Designing a minibinder against MbcT

The binder covers a patch of helices, loops and strand on MbcT, the NAD(+) phosphorylase of Mycobacterium tuberculosis. On this surface, a phenylalanine and two arginines are joined by a histidine, a tyrosine, a tryptophan and a pair of alanines. All structures and binding effects described here are computed, and none is measured.

The target sequence: MSDALDEGLVQRIDARGTIEWSETCYRYTGAHRDALSGEGARRFGGRWNPPLLFPAIYLADSAQACMVEVERAAQAASTTAEKMLEAAYRLHTIDVTDLAVLDLTTPQAREAVGLENDDIYGDDWSGCQAVGHAAWFLHMQGVLVPAAGGVGLVVTAYEQRTRPGQLQLRQSVDLTPALYQELRAT

The 70-residue starting binder: MSNKFTAEEMIKLILDELGEEPTPENIDKFLDFASKRGAKFSEDNGAQVKAFIDSLSTDEYKKLKEELEK

Predicted structure:
Amino acid sequence: MSDALDEGLVQRIDARGTIEWSETCYRYTGAHRDALSGEGARRFGGRWNPPLLFPAIYLADSAQACMVEVERAAQAASTTAEKMLEAAYRLHTIDVTDLAVLDLTTPQAREAVGLENDDIYGDDWSGCQAVGHAAWFLHMQGVLVPAAGGVGLVVTAYEQRTRPGQLQLRQSVDLTPALYQELRAT
Amino acid sequence: MSNKFTAEEMIKLILDELGEEPTPENIDKFLDFASKRGAKFSEDNGAQVKAFIDSLSTDEYKKLKEELEK
Repeated sequence: MSDALDEGLVQRIDARGTIEWSETCYRYTGAHRDALSGEGARRFGGRWNPPLLFPAIYLADSAQACMVEVERAAQAASTTAEKMLEAAYRLHTIDVTDLAVLDLTTPQAREAVGLENDDIYGDDWSGCQAVGHAAWFLHMQGVLVPAAGGVGLVVTAYEQRTRPGQLQLRQSVDLTPALYQELRAT
Repeated sequence: MSNKFTAEEMIKLILDELGEEPTPENIDKFLDFASKRGAKFSEDNGAQVKAFIDSLSTDEYKKLKEELEK
């Protein structure tokens, strides 16, 4: 399934432009996955990238927000975060520097590009995927939005649009149930 | 578009990630590999398949690839 790039949507997103955004961000992966690869999202799709077109890296702006995403992934798999994390998972700290992002952190910004709360928090990703596709087409480096789990922000980084040094892996640690519980409490 | 995949749909995507054809034989090999490790998947829940593959250590992931190449 493919949607042609909507010229009207592209024009509306272009008119909004980007802001430069920097933050220490967090991502979890299985132990065999590359911390700075968006290939999983390219293959399976994500909320802000259609499948098969380009890679994308999803980063939470706090460790707590990242743990909410772990919990949501566990719930989708019909398990708990603690049981899931008995397996080998990693928590990555990734510095984001001067990323040119489409800022969708306010309801007004989202409305301007045709998105509603159900697009941000619901199960139908088609609207957000169209916005992400247009942003990537326009050479924006990412999209910044409230996390679907309701805690913090997520930046979706389009690594094909970034420059060297804008995404830097600072640390990787084992993501244990104990660490999850500690970070969830903060 | 929805982010939901059936278990079989997700297995086929994982086989493609591993460079393997999505044949019934390869799907059965994947399911057998998972079953030996205590994993079972609801037919309508591809998230369980994805969680299983993400849970594998580097050595286990390599073993899966070797098993599929037999």

Target residues are always identified as such, and the rest are the binder's. M10, L13 and I14 of helix 1 and K50 of helix 3 gather around target F44, while D16 pairs with target R43, and E17 and D54 with target R33. Each step modifies the parent, the best design so far, beginning with this one.

Step 1. Note that M1->S, A47->M and S55->W greatly weaken predicted affinity. In the parent, M1 shares a backbone hydrogen bond with target W125, A47 lies against target A76 and A77, and S55 grazes target A87 through Y89. Two bulkier side chains may crowd helix 3, but the variant cannot be placed reliably enough to tell.

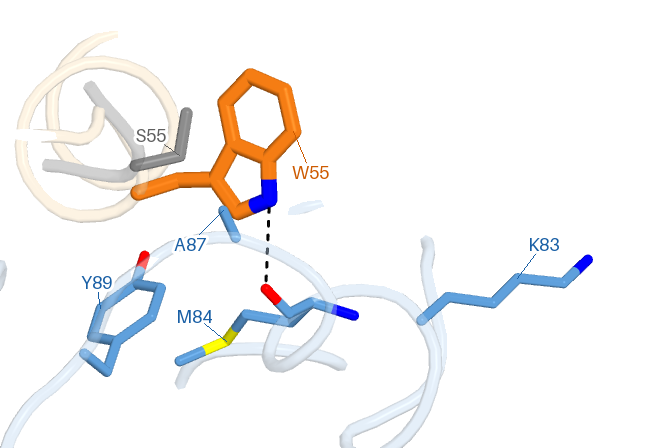
S55->W near target K83, M84, A87 and Y89, with the old side chain gray, the new one orange and target residues blue. Here and below, any dashes link polar atoms that lie close in one sampled model; a bond that most other predictions lack is treated as absent in the text.

Step 2. Think of S2->K, I14->E and N45->W as a large downgrade to modelled binding. No convincing complex forms. Plausibly, glutamate is a poor neighbour for the ring of target F44, and tryptophan cannot reproduce the hydrogen bonds from loop residue N45 to target S78 and the backbone of target A76.

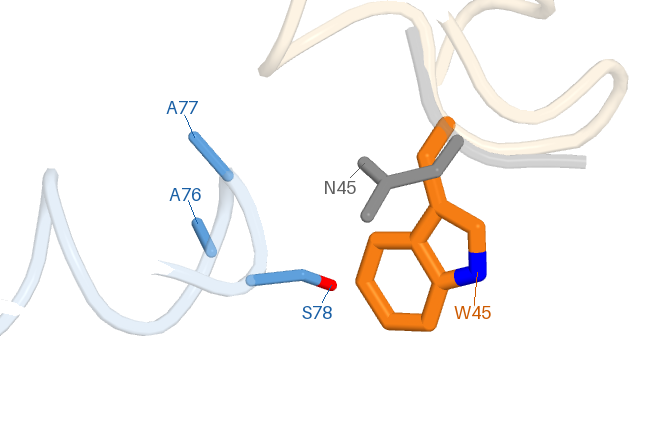
N45->W beside target A76, A77 and S78.

Step 3. Computed against the parent, E17->F, K50->F, A51->V and T58->I come out about flat for binding. F17 trades the salt bridge with target R33 for contact with target R43 and F44, and F50 stays on target F44. V51 reaches target A77 and M84, and I58 meets target A31 and H32. D16 also loses its bridge, so polar losses may cancel the added packing. The parent stays.

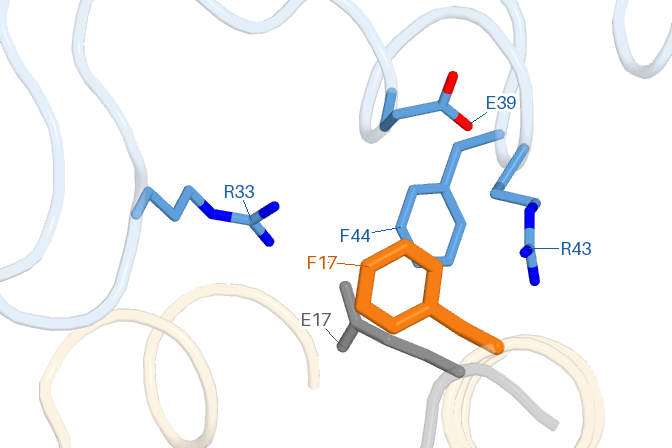
E17->F among target R33, E39, R43 and F44.

Step 4. The variant with K4->N, F5->R, D16->A and E17->F loses much of its predicted affinity. Its position on the target is uncertain. K4 and F5 make only glancing contacts in the parent, so one suspect is the removal of both helix 1 acids facing target R43 and R33.

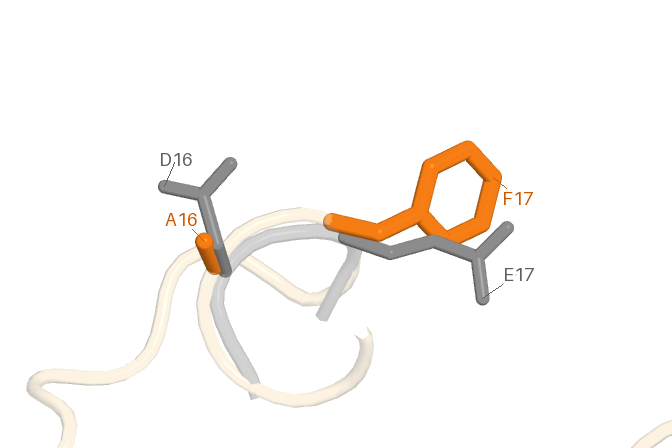
E17->F and D16->A, with the old binder laid onto the new pose.

Step 5. Relative to the parent, D54->R, S55->V and L56->Y are expected to bind far worse. D54 ordinarily pairs with target R33 and rests on target Y89, whereas S55 and L56 only skim the surface. Arginine facing arginine could be repulsive, though there is no dependable geometry to check.

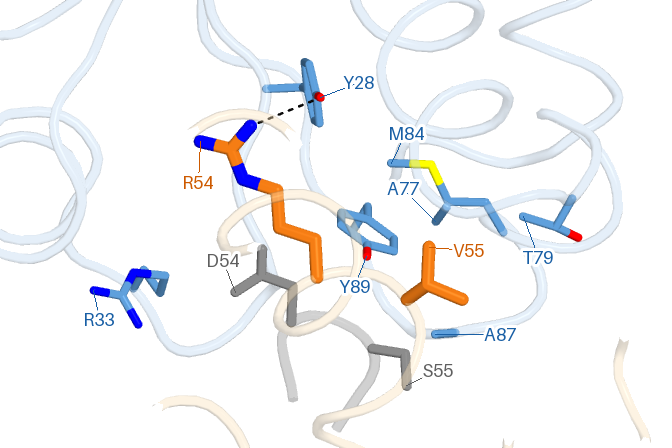
D54->R and S55->V near target R33, M84, A87 and Y89.

Step 6. Note that N3->R, D16->S, D54->E and K63->E sharply reduce computed affinity. The binder finds no settled position. Serine cannot keep the salt bridge to target R43, and longer side chains may disturb the fit of N3 on target W125 and D54 on target R33. K63 has no lasting contact to lose.

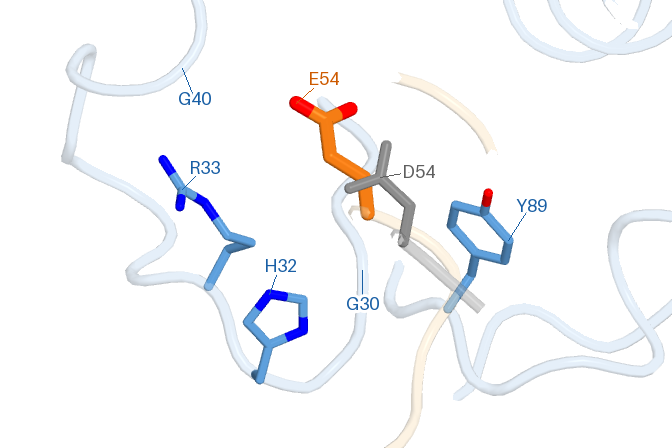
D54->E with target H32, R33 and Y89.

Step 7. Think of A47->M, L56->G and T58->H as a major downgrade to predicted binding. In the parent, A47 sits against the target's alanine pair, and L56 and T58 brush target H32. Glycine might loosen the loop before helix 4 while methionine adds bulk, but the new arrangement is too uncertain to show either effect.

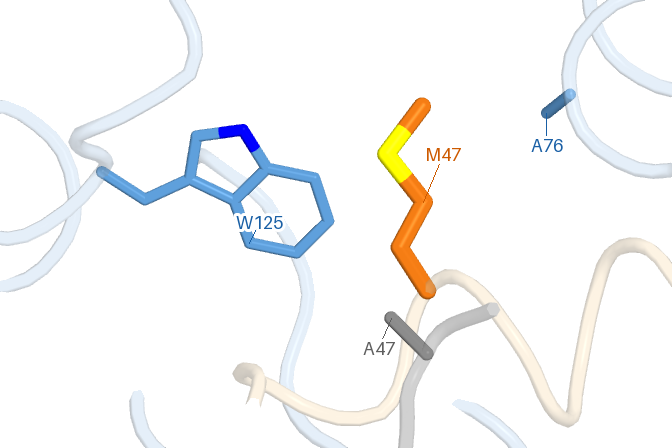
A47->M near target A76 and W125, with the old binder superposed on the new pose.

Step 8. Computed against the parent, F5->R, D16->E and T58->I come out positive for binding. Where F5 only grazes target F44, R5 lies against it and hydrogen bonds to its backbone, a dual role suited to arginine's long stem and polar tip. E16 keeps the bridge to target R43, and I58 settles onto target H32. The three share the credit and pass into the new parent.

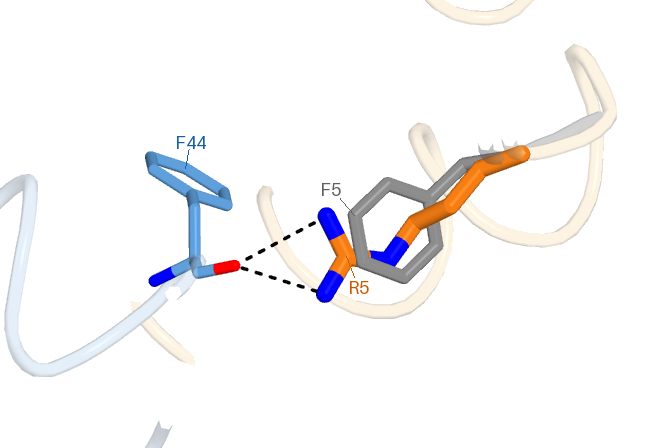
F5->R beside target F44.

Step 9. The variant with S2->E, L13->M and A47->E loses predicted affinity. M13 keeps target F44 but gives up leucine's contact with target R43, and E2 merely brushes target D123. E47 still meets target A76, probably an unrewarding place for a charge. N3 and R5 also lose their packing against target W125 and F44, respectively.

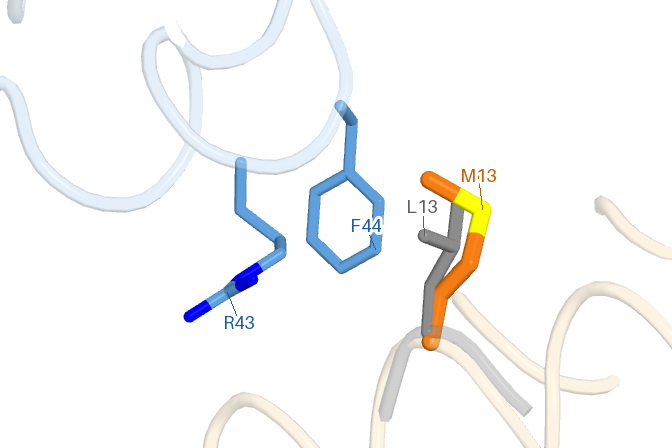
L13->M beside target R43 and F44.

Step 10. Relative to the parent, M1->Q, I14->G, K50->Y and L56->E are predicted to bind much worse. No trustworthy complex emerges. Both I14 and K50 flank target F44 in the parent, and glycine in particular would strip away nonpolar contact and could destabilize helix 1.

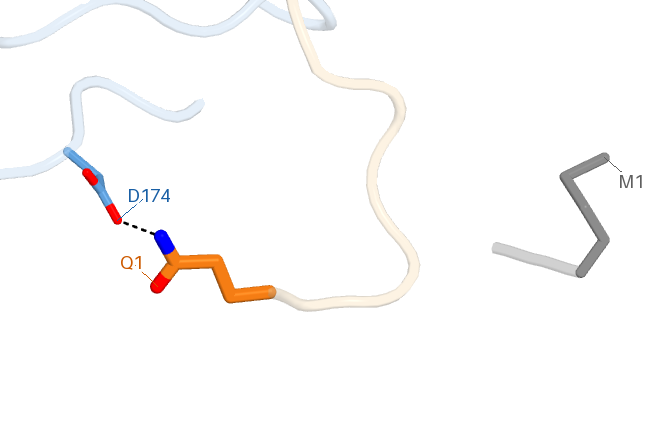
M1->Q near target D174, with the old binder overlaid on the new pose.

Step 11. Note that N45->I, A47->N, A51->W and I58->Y strongly weaken modelled affinity. W51 spreads over target T79, K83, M84 and Y89, and N47 touches target A76 and A77. However, I45 forfeits the hydrogen bonds to target A76 and S78, and Y58 hardly reaches target H32. The added surface apparently cannot make up for such losses.

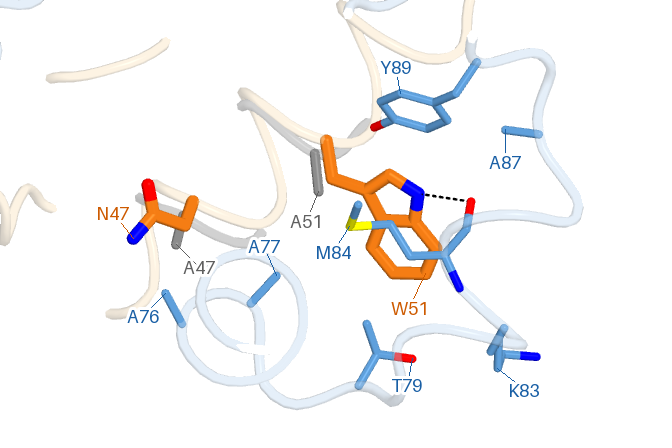
A51->W and A47->N with target A76, A77, T79, K83, M84 and Y89.

Step 12. Think of E43->P, I53->F and K62->E as an upgrade to predicted binding. F53, on helix 3, keeps its backbone hydrogen bond to target H32 and now also packs against it, plausibly because an aromatic ring suits histidine. S55 gains target Y89 and I58 shifts from target H32 to A31, although D54 loses its salt bridge. P43 and E62 make no persistent contact, so their share is unclear. All three carry forward.

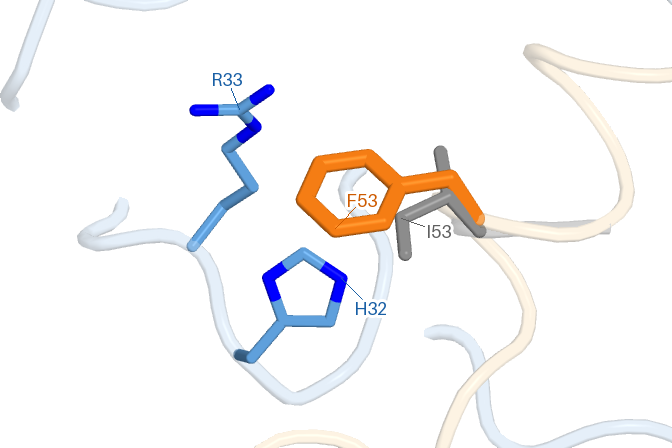
I53->F beside target H32 and R33.

Step 13. Computed against the parent, R5->F, L18->M, F53->I and Y61->L come out strongly negative for binding. The binder cannot be positioned with confidence. It gives up both rings that touch target H32, along with the arginine that hydrogen bonds to target F44, and these losses may compound. L18 lies outside the parent's interface.

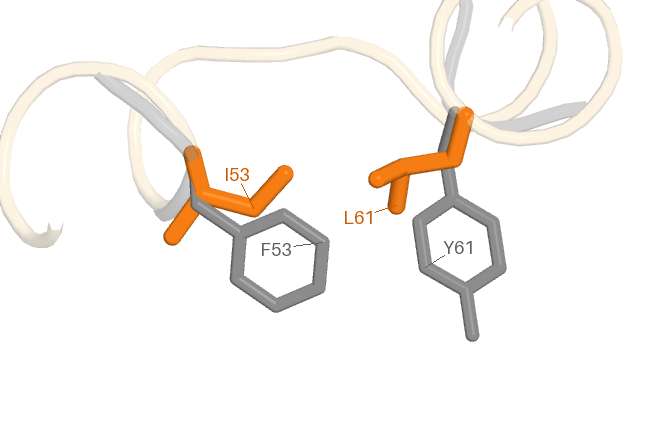
F53->I and Y61->L, with the old binder laid onto the new pose.

Step 14. The variant with M10->R, Q48->W and K50->Y loses a great deal of computed affinity. With its placement unresolved, the clues come from the parent, where M10 and K50 touch target F44 and Q48 hydrogen bonds to the backbone of target A77. A new charge and two large rings may fit these sites poorly.

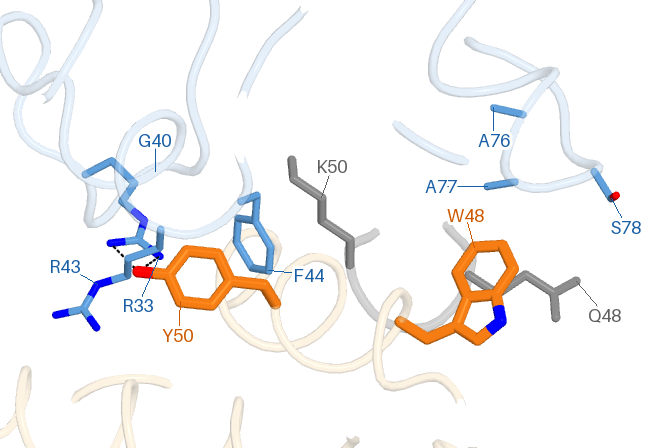
K50->Y and Q48->W near target R33, F44, A76 and A77.

Step 15. Relative to the parent, E17->F, S42->E, A51->V and E60->Q are predicted to bind better. F17 exchanges a salt bridge for broad packing among target R33, E39, G40, R43 and F44, and V51 reaches target A77 and M84. E42 just grazes target S78, and Q60 stays clear. F17 and V51 bring no net gain in step 3, so their value may depend on the surrounding residues, perhaps the retained K50. All four enter the parent.

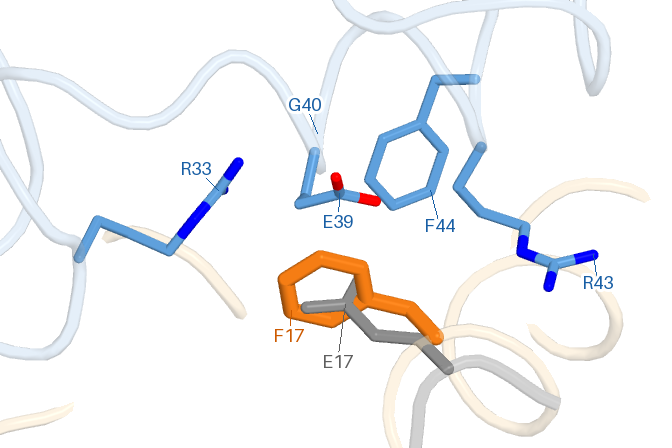
E17->F among target R33, E39, G40, R43 and F44.

Step 16. Note that F17->I, A47->F and Y61->S greatly lower predicted affinity. I17 retains only target R43 and F44, and S61 no longer holds target H32. F47 adds target A73, but losing the two established aromatic contacts seems to outweigh anything it offers.

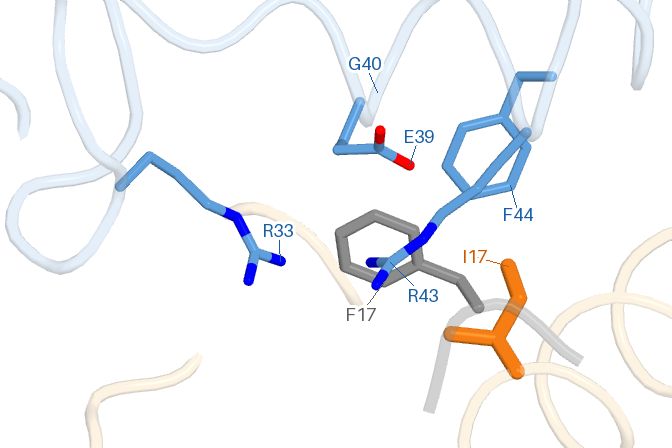
F17->I with target R33, E39, G40, R43 and F44.

Step 17. Think of N3->Y, K4->D, A47->M and Q48->M as a downgrade to modelled binding. Y3 loses the backbone hydrogen bond with target D123 and the contact with target W125, while D4 abandons lysine's salt bridge to target D123. Both methionines preserve their packing, which points to the N-terminal loop as the likelier cause.

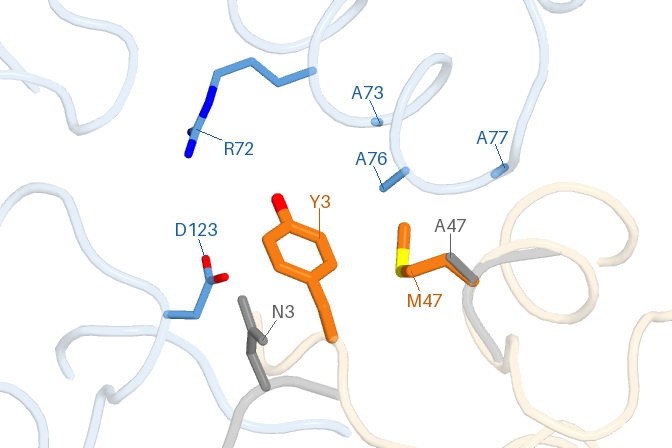
N3->Y and A47->M near target A76, A77 and D123.

The best design comes from step 15 and includes the replacements of steps 8 and 12. It is predicted to bind far better than the start, with a confidently modelled interface.

Its sequence: MSNKRTAEEMIKLILEFLGEEPTPENIDKFLDFASKRGAKFEPDNGAQVKVFFDSLSIDQYEKLKEELEK

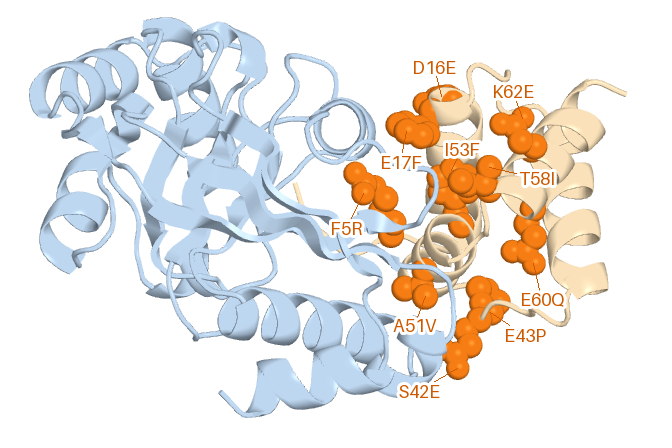
The final complex, with the target pale blue, the binder pale orange and side chains that differ from the start as orange spheres.

The predictions favor a nonpolar collar around target F44, built from M10, L13, I14 and the stem of K50, with R5 bonding to the target backbone. Beside it they favor an aromatic ring at 17, at least in the final setting, and acids at 16 and 54 facing target R43 and R33. Target A31 and H32 suit isoleucine at 58 and rings at 53 and 61. Compact A47 and V51 cover target A76, A77 and M84, with N45 and S55 supplying hydrogen bonds nearby, while N3 and a positive K4 hold target D123.

Designs fare worse when they put charge at 10 or 14, enlarge 47, remove the hydrogen bonding at 45, reverse the charge at 4 or 54, or strip the rings from around target H32. Because every replacement comes in company, each of these preferences remains an inference.